The starting design was a nanobody modelled against a Clostridium HNH endonuclease, with its CDR2 loop at the heart of the interface.

Target: MPRCEVCGKEHAEIHHVIHKSEGGIDLEINYKYLCSEHHRGKYGPHKNNKLDLQYKRELQKKLNTLFNKPYYSQTEMQMKLSINKSKAKKILKGLKMYKEGYKREDIIYNIMGKKNYDDLDFFHFNDFVALNLA

Starting nanobody: QVQLVETGGGLVQPGGSLRLSCTASGFTFSDYAMYWVRQAPGKGLEWLSGIGYDLNPPSYARSVKGRFTISRDNAKNTLYLQMNSLQPDDTAVYFCVKHGRDPYGFPSSEYWGQGTQVTVSS

The two are predicted to dock like this:
């Protein structure tokens, strides 16, 4: 049973980082486990737009880390996400298949609900740390 | 190798205060949620308080809310628990815990310290 990712409290609920209304797909990678307080409470992502955007940027960064090649076959994507063929086809629907496979950027874009959450200020924080360290 | 070392436990009189410290090594401390759990003699584990890496305020169990304050110093890789108005029922071994998920939700190992004894007695 997952604990809240914020505080470790038991009985966490599933939060869809990209909401279904935003084009979010029912995927484990799109889940965040949050207790009722941190999910639906005053400071949770449903009532705090800044936190909602933070979680979306985190998801996009997770996907960028997970998908580290420029192209993926359907089978390779299925293995990376631990998903069945039906879920994979849903992600790949409408994407161009190149000779090398599906583009990494297109896969991530569809998982992110067809939006880009690479905020330069937020991304600059992570890049800023990388630039300052190496 | 992940290590969590709790210090600051001891014997204290009712109404007294203690500050527990948990020094972490072997992982990127600032990336993980951390929490405190205690085990009183002959009892199960009780989650007390947790603090994340994000914008959310810390959370507390009802039994300690208003008396205990969790905090972290990411520069020192240290988690704290300030315990005020201590009562005999607070007597327990207190454990520092590293959450078993990283900030991106990938599975990671949950790690526990050895614990530090807190005894509240006249």
């Amino acid at each position: 049973m997952p604990r809240c990712e914020v505080c470790g409290k038991e009985h966490a609920e599933i939060h869809h980082v990209i909401h279904k209304s935003e084009g979010g797909i029912d995927l484990e990678i799109n889940y965040k486990y949050l207790c009722s307080e941190h999910h639906r409470g005053k400071y949770g992502p449903h009532k705090n737009n800044k936190l909602d955007l933070q979680y979306k940027r985190e998801l996009q960064k997770k996907l960028n880390t997970l998908f580290n090649k420029p192209y993926y076959s359907q089978t390779e994507m299925q293995m990376k996400l631990s998903i069945n063929k039906s879920k994979a086809k849903k992600i790949l629907k409408g994407l161009k298949m190149y000779k090398e496979g599906y583009k990494r950027e297109d896969i991530i874009y569809n998982i992110m609900g067809k939006k880009n959450y690479d905020d330069l200020d937020f991304f600059h924080f992570n890049d800023f740390v990388a630039l300052n360290l190496a | 190798q992940v290590q969590l070392v709790e210090t600051g436990g001891g014997l204290v009189q009712p109404g007294g205060s203690l500050r527990l410290s948990c020094t972490a090594s072997g992982f990127t401390f600032s990336d993980y949620a951390m929490y405190w759990v205690r085990q009183a003699p002959g009892k199960g584990l009780e989650w007390l308080s947790g603090i994340g890496y994000d914008l959310n305020p810390p959370s507390y169990a009802r039994s300690v809310k208003g008396r205990f304050t969790i905090s972290r110093d990411n520069a020192k890789n240290t988690l704290y628990l300030q315990m005020n108005s201590l009562q005999p029922d607070d007597t327990a071994v207190y454990f520092c815990v590293k959450h078993g998920r990283d900030p991106y939700g990938f599975p990671s190992s949950e790690y526990w310290g050895q614990g530090t004894q807190v005894t509240v007695s006249s």

With each chain numbered sequentially, without an antibody scheme, the binder's Ala33, Tyr35, Trp47, Gly52 and His99 cradled the target loop from Arg3 to Lys9. CDR2 also reached target His38, Tyr43 and the helix bearing Leu51, which CDR3 met farther along, near Lys62. All structures and outcomes here are computed predictions, untested by experiment.

The first trial, Y104R, replaced a CDR3 tyrosine lying against target Glu58, Lys61 and Lys62. Affinity was estimated to be lower than at the start. The variant could not be placed reliably, but arginine's charge may have suited the lysines poorly.

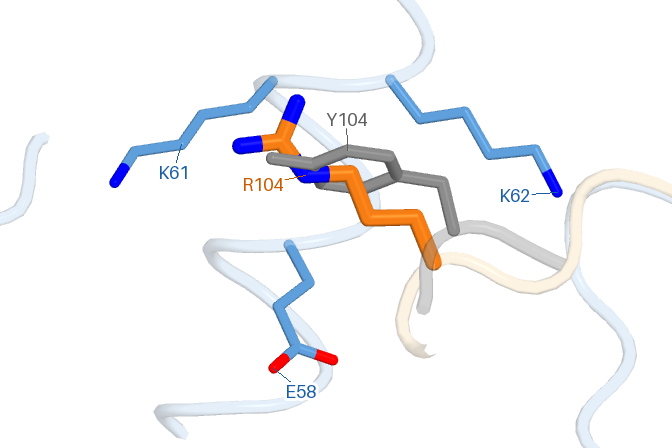
Y104R beside target Glu58, Lys61 and Lys62, with the old side chain gray, the new one orange and target residues blue. These views use one predicted model apiece and draw its polar contacts as dashes; the discussion ignores those that don't recur across predictions.

Next came G52M, H99L and F106D together. The glycine and histidine had hydrogen-bonded to the target backbone at Val6 and Cys4, respectively, and the phenylalanine had touched target Lys62. The predicted outcome was a loss of binding. No trustworthy pose emerged, and no single change could be blamed.

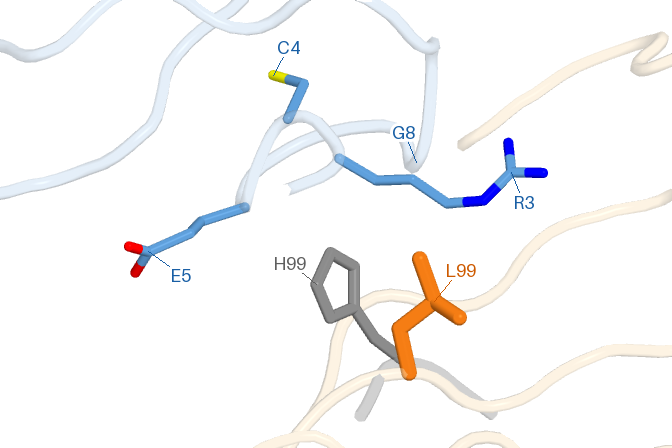
H99L, laid onto the earlier pose, near target Cys4 and Glu5.

D54I replaced a CDR2 aspartate that touched target Leu51 and hydrogen-bonded to target Tyr55. The modelled hold was about as firm as before, and the starting design remained the current lead. Isoleucine only grazed target Gln54, and binder Tyr53 lost its bond to target Lys32, so the aspartate's contacts were apparently dispensable.

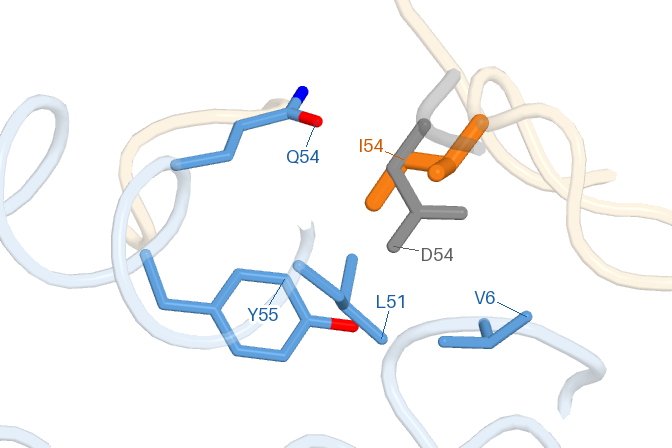
D54I near target Leu51, Gln54 and Tyr55.

G50V added a side chain where glycine had just brushed target Val6 and Cys7. Estimated affinity fell below the current lead's. The pose was uncertain, though valine may have crowded the target loop.

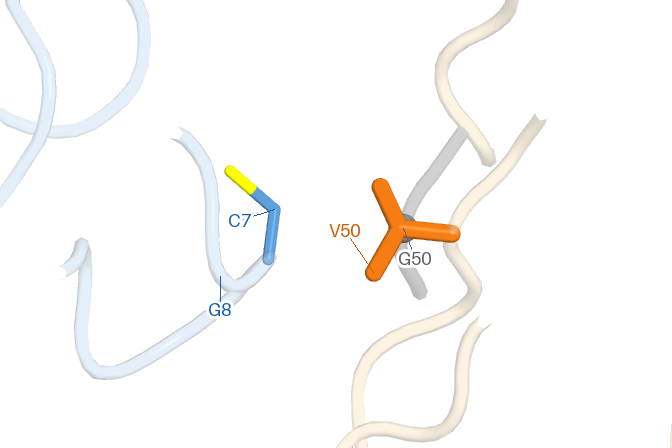
G50V beside target Cys7 and Gly8.

D54F put an aromatic ring in place of the aspartate contacting target Leu51 and Tyr55. The result was a large predicted gain in binding, making this the current lead. Phenylalanine lay against target Leu51 and Gln54, while binder Asn56 gained contact with that leucine and a hydrogen bond to the target's Tyr43 backbone. Since isoleucine had not helped, the ring's reach and flat face probably mattered more than hydrophobicity alone.

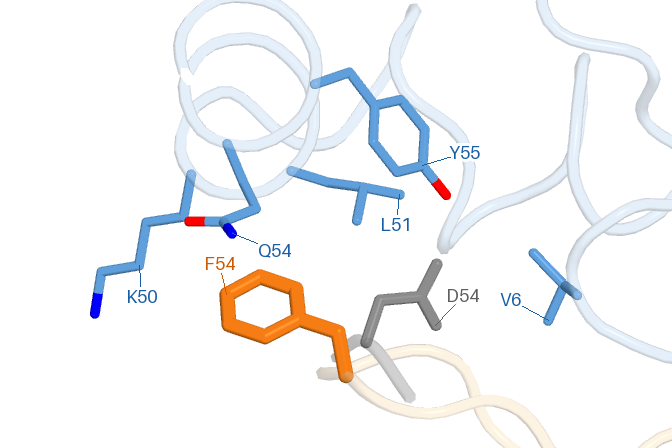
D54F near target Leu51, Gln54 and Tyr55.

N56G removed that asparagine side chain, which also nestled against target Val6 and His38. Judged against the current lead, the computed hold was much looser. No dependable pose resulted; presumably glycine left a gap and made the loop more flexible.

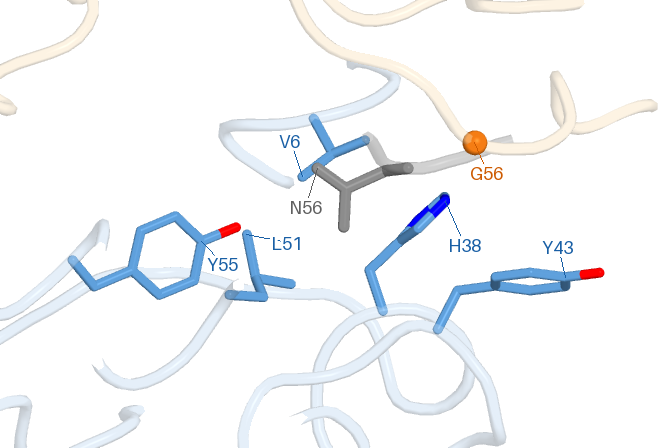
N56G among target Val6, His38, Tyr43 and Leu51.

F106N exchanged a CDR3 ring resting on target Lys62 and Thr65 for a small amide. Affinity was estimated to be lower. Although binder Leu55 gained contact with target Lys50, the asparagine found no consistent partner, suggesting that the ring had supplied useful nonpolar surface.

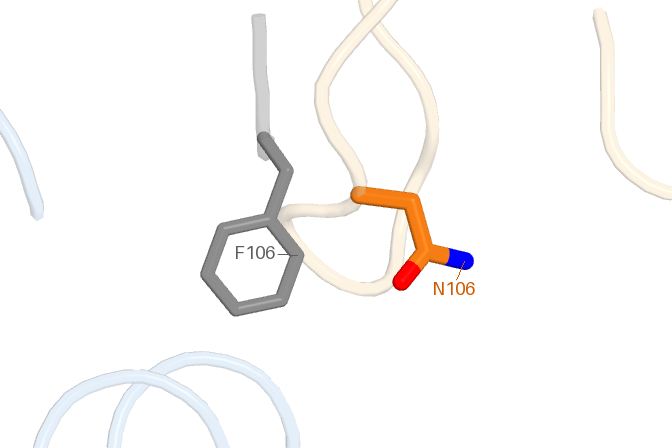
F106N, with the old binder laid onto the new pose and no target residue close enough to draw.

Y53T shortened a CDR2 residue that hydrogen-bonded to target Lys32 and Glu58. The predicted outcome was a large loss of binding. The variant's placement was unclear, but threonine was probably too short to reach those partners.

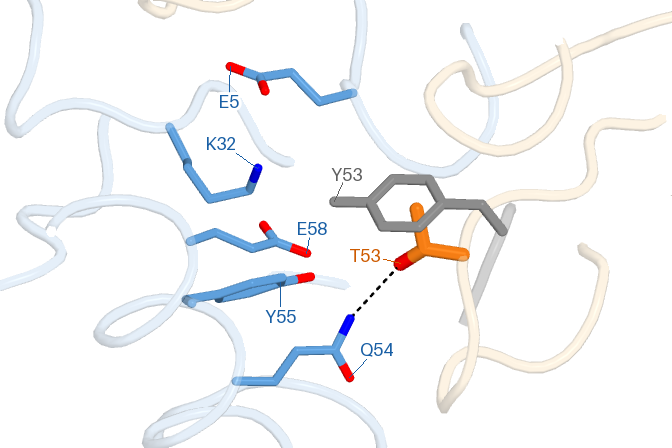
Y53T near target Lys32 and Glu58.

A33G, Y35D and G50V were tried together. The alanine had touched target Val6, the tyrosine had covered target Arg3, Cys7 and Gly8, and the glycine had skimmed that cysteine. The modelled hold was far looser, with no reliable pose. Together the changes may have spoiled the cradle for the target loop.

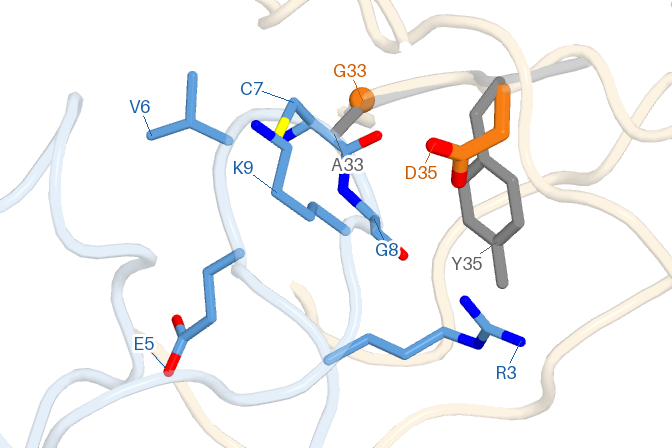
Y35D and A33G, laid onto the earlier pose, near target Arg3, Val6 and Cys7.

P57W replaced a CDR2 proline that sat against target Tyr43 and hydrogen-bonded through its backbone to target His38. Estimated affinity dropped far below the current lead's. The new contacts were uncertain; tryptophan may have been too bulky, or the loop may have needed proline's rigidity.

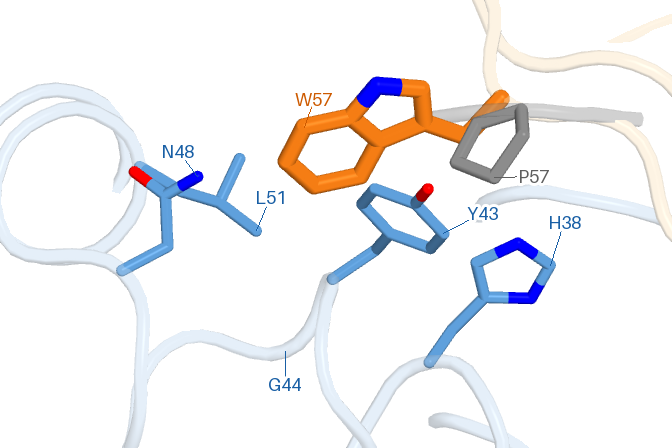
P57W beside target His38 and Tyr43.

L55I moved the branch point of a CDR2 side chain that only grazed target Lys50 in the current lead. A gain in binding was predicted, and the change was kept. Isoleucine settled against target Lys50 and Leu51, and binder Tyr104 gained a hydrogen bond to target Gln54. Branching nearer the backbone seemingly fitted this helix better.

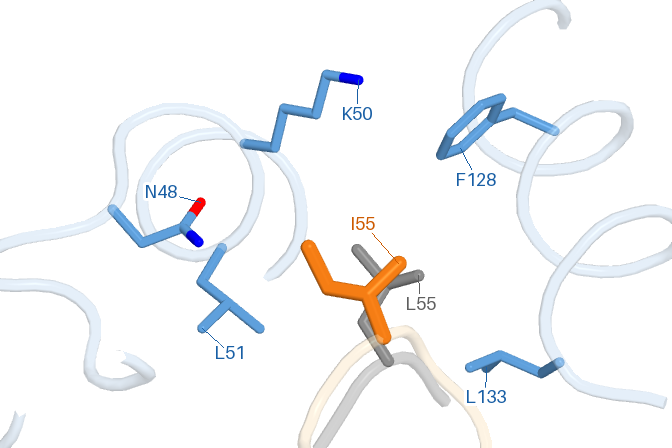
L55I near target Lys50 and Leu51.

The next trial combined I55F, N56A and F106M. These replaced that isoleucine, the asparagine bonded to target Tyr43, and a phenylalanine now resting on target Leu66. The computed hold was much looser. The new phenylalanine touched target Asn48, Leu51 and Phe128, and methionine met target Lys62, but alanine scarcely reached the target. Binder Pro103 and Tyr104 also lost their respective contacts with target Glu58 and Gln54. Losing the asparagine was a plausible cause, given N56G, though this trial did not isolate it.

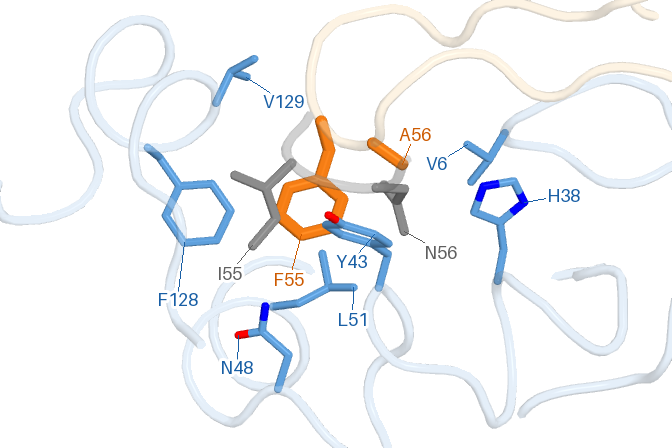
I55F and N56A among target His38, Tyr43, Leu51 and Phe128.

R101N neutralized a CDR3 arginine that formed a salt bridge with target Glu5 but lay near target Lys62. Estimated affinity was close to the current lead's, and the change was not kept. The pose shifted and asparagine hydrogen-bonded to the same glutamate, so relief of charge repulsion may have offset the lost salt bridge.

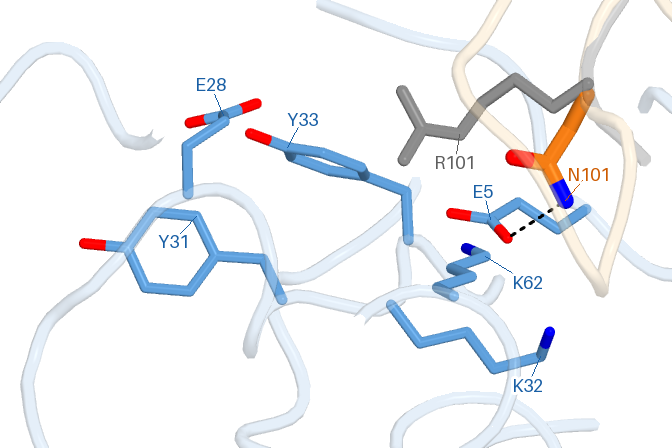
R101N near target Glu5 and Lys62.

F54I, I55L and P103Y altered residues along the target helix, where phenylalanine touched Leu51 and Gln54, isoleucine Lys50 and Leu51, and proline Glu58. The predicted outcome was a large loss of binding, without a credible pose. Undoing the earlier CDR2 gains probably contributed, while the tyrosine's effect could not be separated.

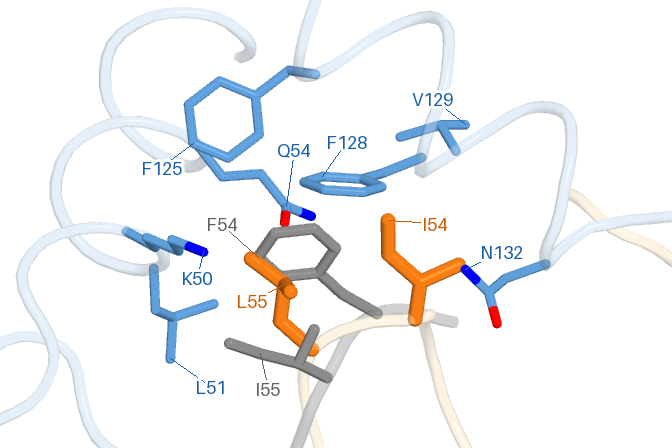
I55L and F54I near target Lys50, Leu51 and Gln54.

R101N then returned alongside M34I and E110P. Of the old residues, only the arginine, paired with target Glu5, had made consistent contact. The modelled hold was firmer, and this variant became the current lead. Asparagine again bonded to the glutamate, while isoleucine and proline made no steady contact, leaving the gain unexplained at the interface. As R101N alone had been neutral, the other changes may have helped shape the loops.

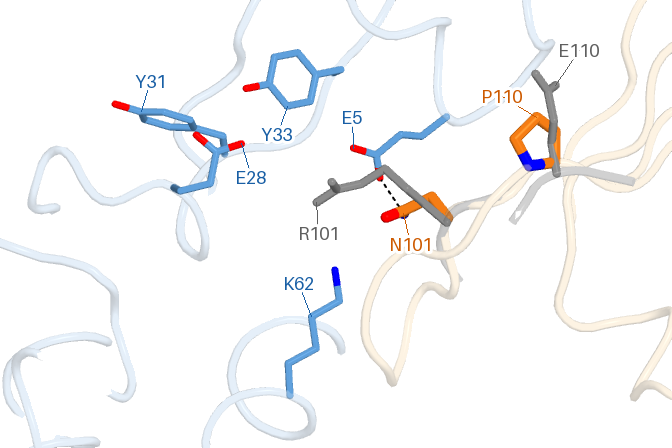
R101N and E110P, with target Glu5, Glu28 and Lys62.

Y35Q replaced the CDR1 ring covering target Arg3, Cys7 and Gly8. Affinity was estimated to be far lower. No pose could be trusted, but a flexible, polar glutamine probably could not offer the loop the same broad platform.

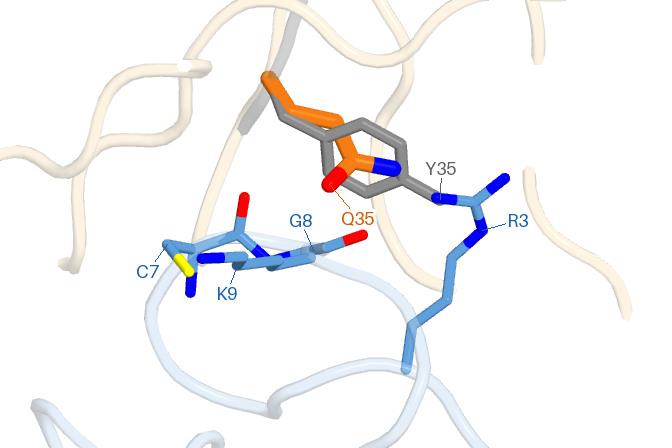
Y35Q, laid onto the earlier pose, near target Arg3, Cys7 and Gly8.

S109P changed a CDR3 serine with no regular target partner. No real change in binding was predicted, and the current lead stood. Proline likewise made no lasting contact, which probably explained the indifference.

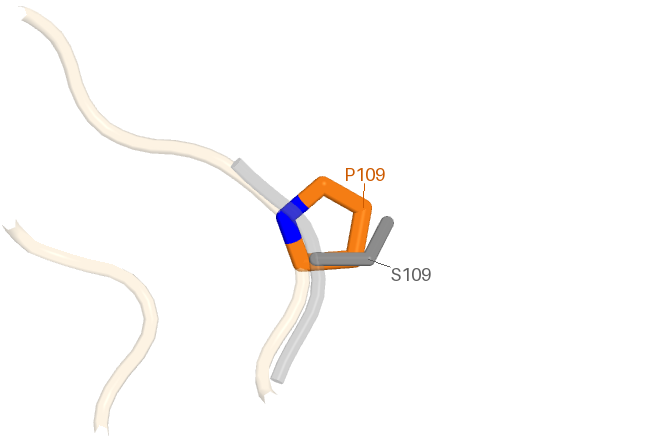
S109P, with no target residue close enough to draw.

The best design overall carried M34I, D54F, L55I, R101N and E110P. It was predicted to bind far better than the start, with moderate confidence in its modelled interface.

Final nanobody: QVQLVETGGGLVQPGGSLRLSCTASGFTFSDYAIYWVRQAPGKGLEWLSGIGYFINPPSYARSVKGRFTISRDNAKNTLYLQMNSLQPDDTAVYFCVKHGNDPYGFPSSPYWGQGTQVTVSS

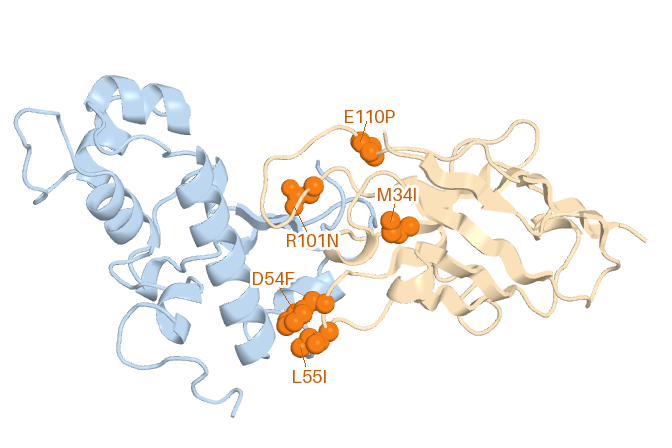
The final complex, with the target pale blue, the binder pale orange and side chains that differ from the start as orange spheres.

Taken together, the predictions favored a binder that gripped both the target's Arg3 to Lys9 loop and its Leu51 helix. Against the loop, that meant keeping the binder's aromatic Tyr35 and tiny Gly50, with Trp47, Gly52 and His99 bonding to the target backbone, though those last residues were never varied alone. In CDR2, they favored a long, hydrogen-bonding Tyr53, an aromatic Phe54 and a beta-branched Ile55 along the helix, then Asn56 and Pro57 against target His38 and Tyr43. In CDR3, they preferred rings at 104 and 106, while 101 could meet target Glu5 with either arginine or asparagine. They argued against adding bulk at binder positions 50 or 57, shortening 53 or 56, and trading the rings at 35, 104 or 106 for charged or amide side chains.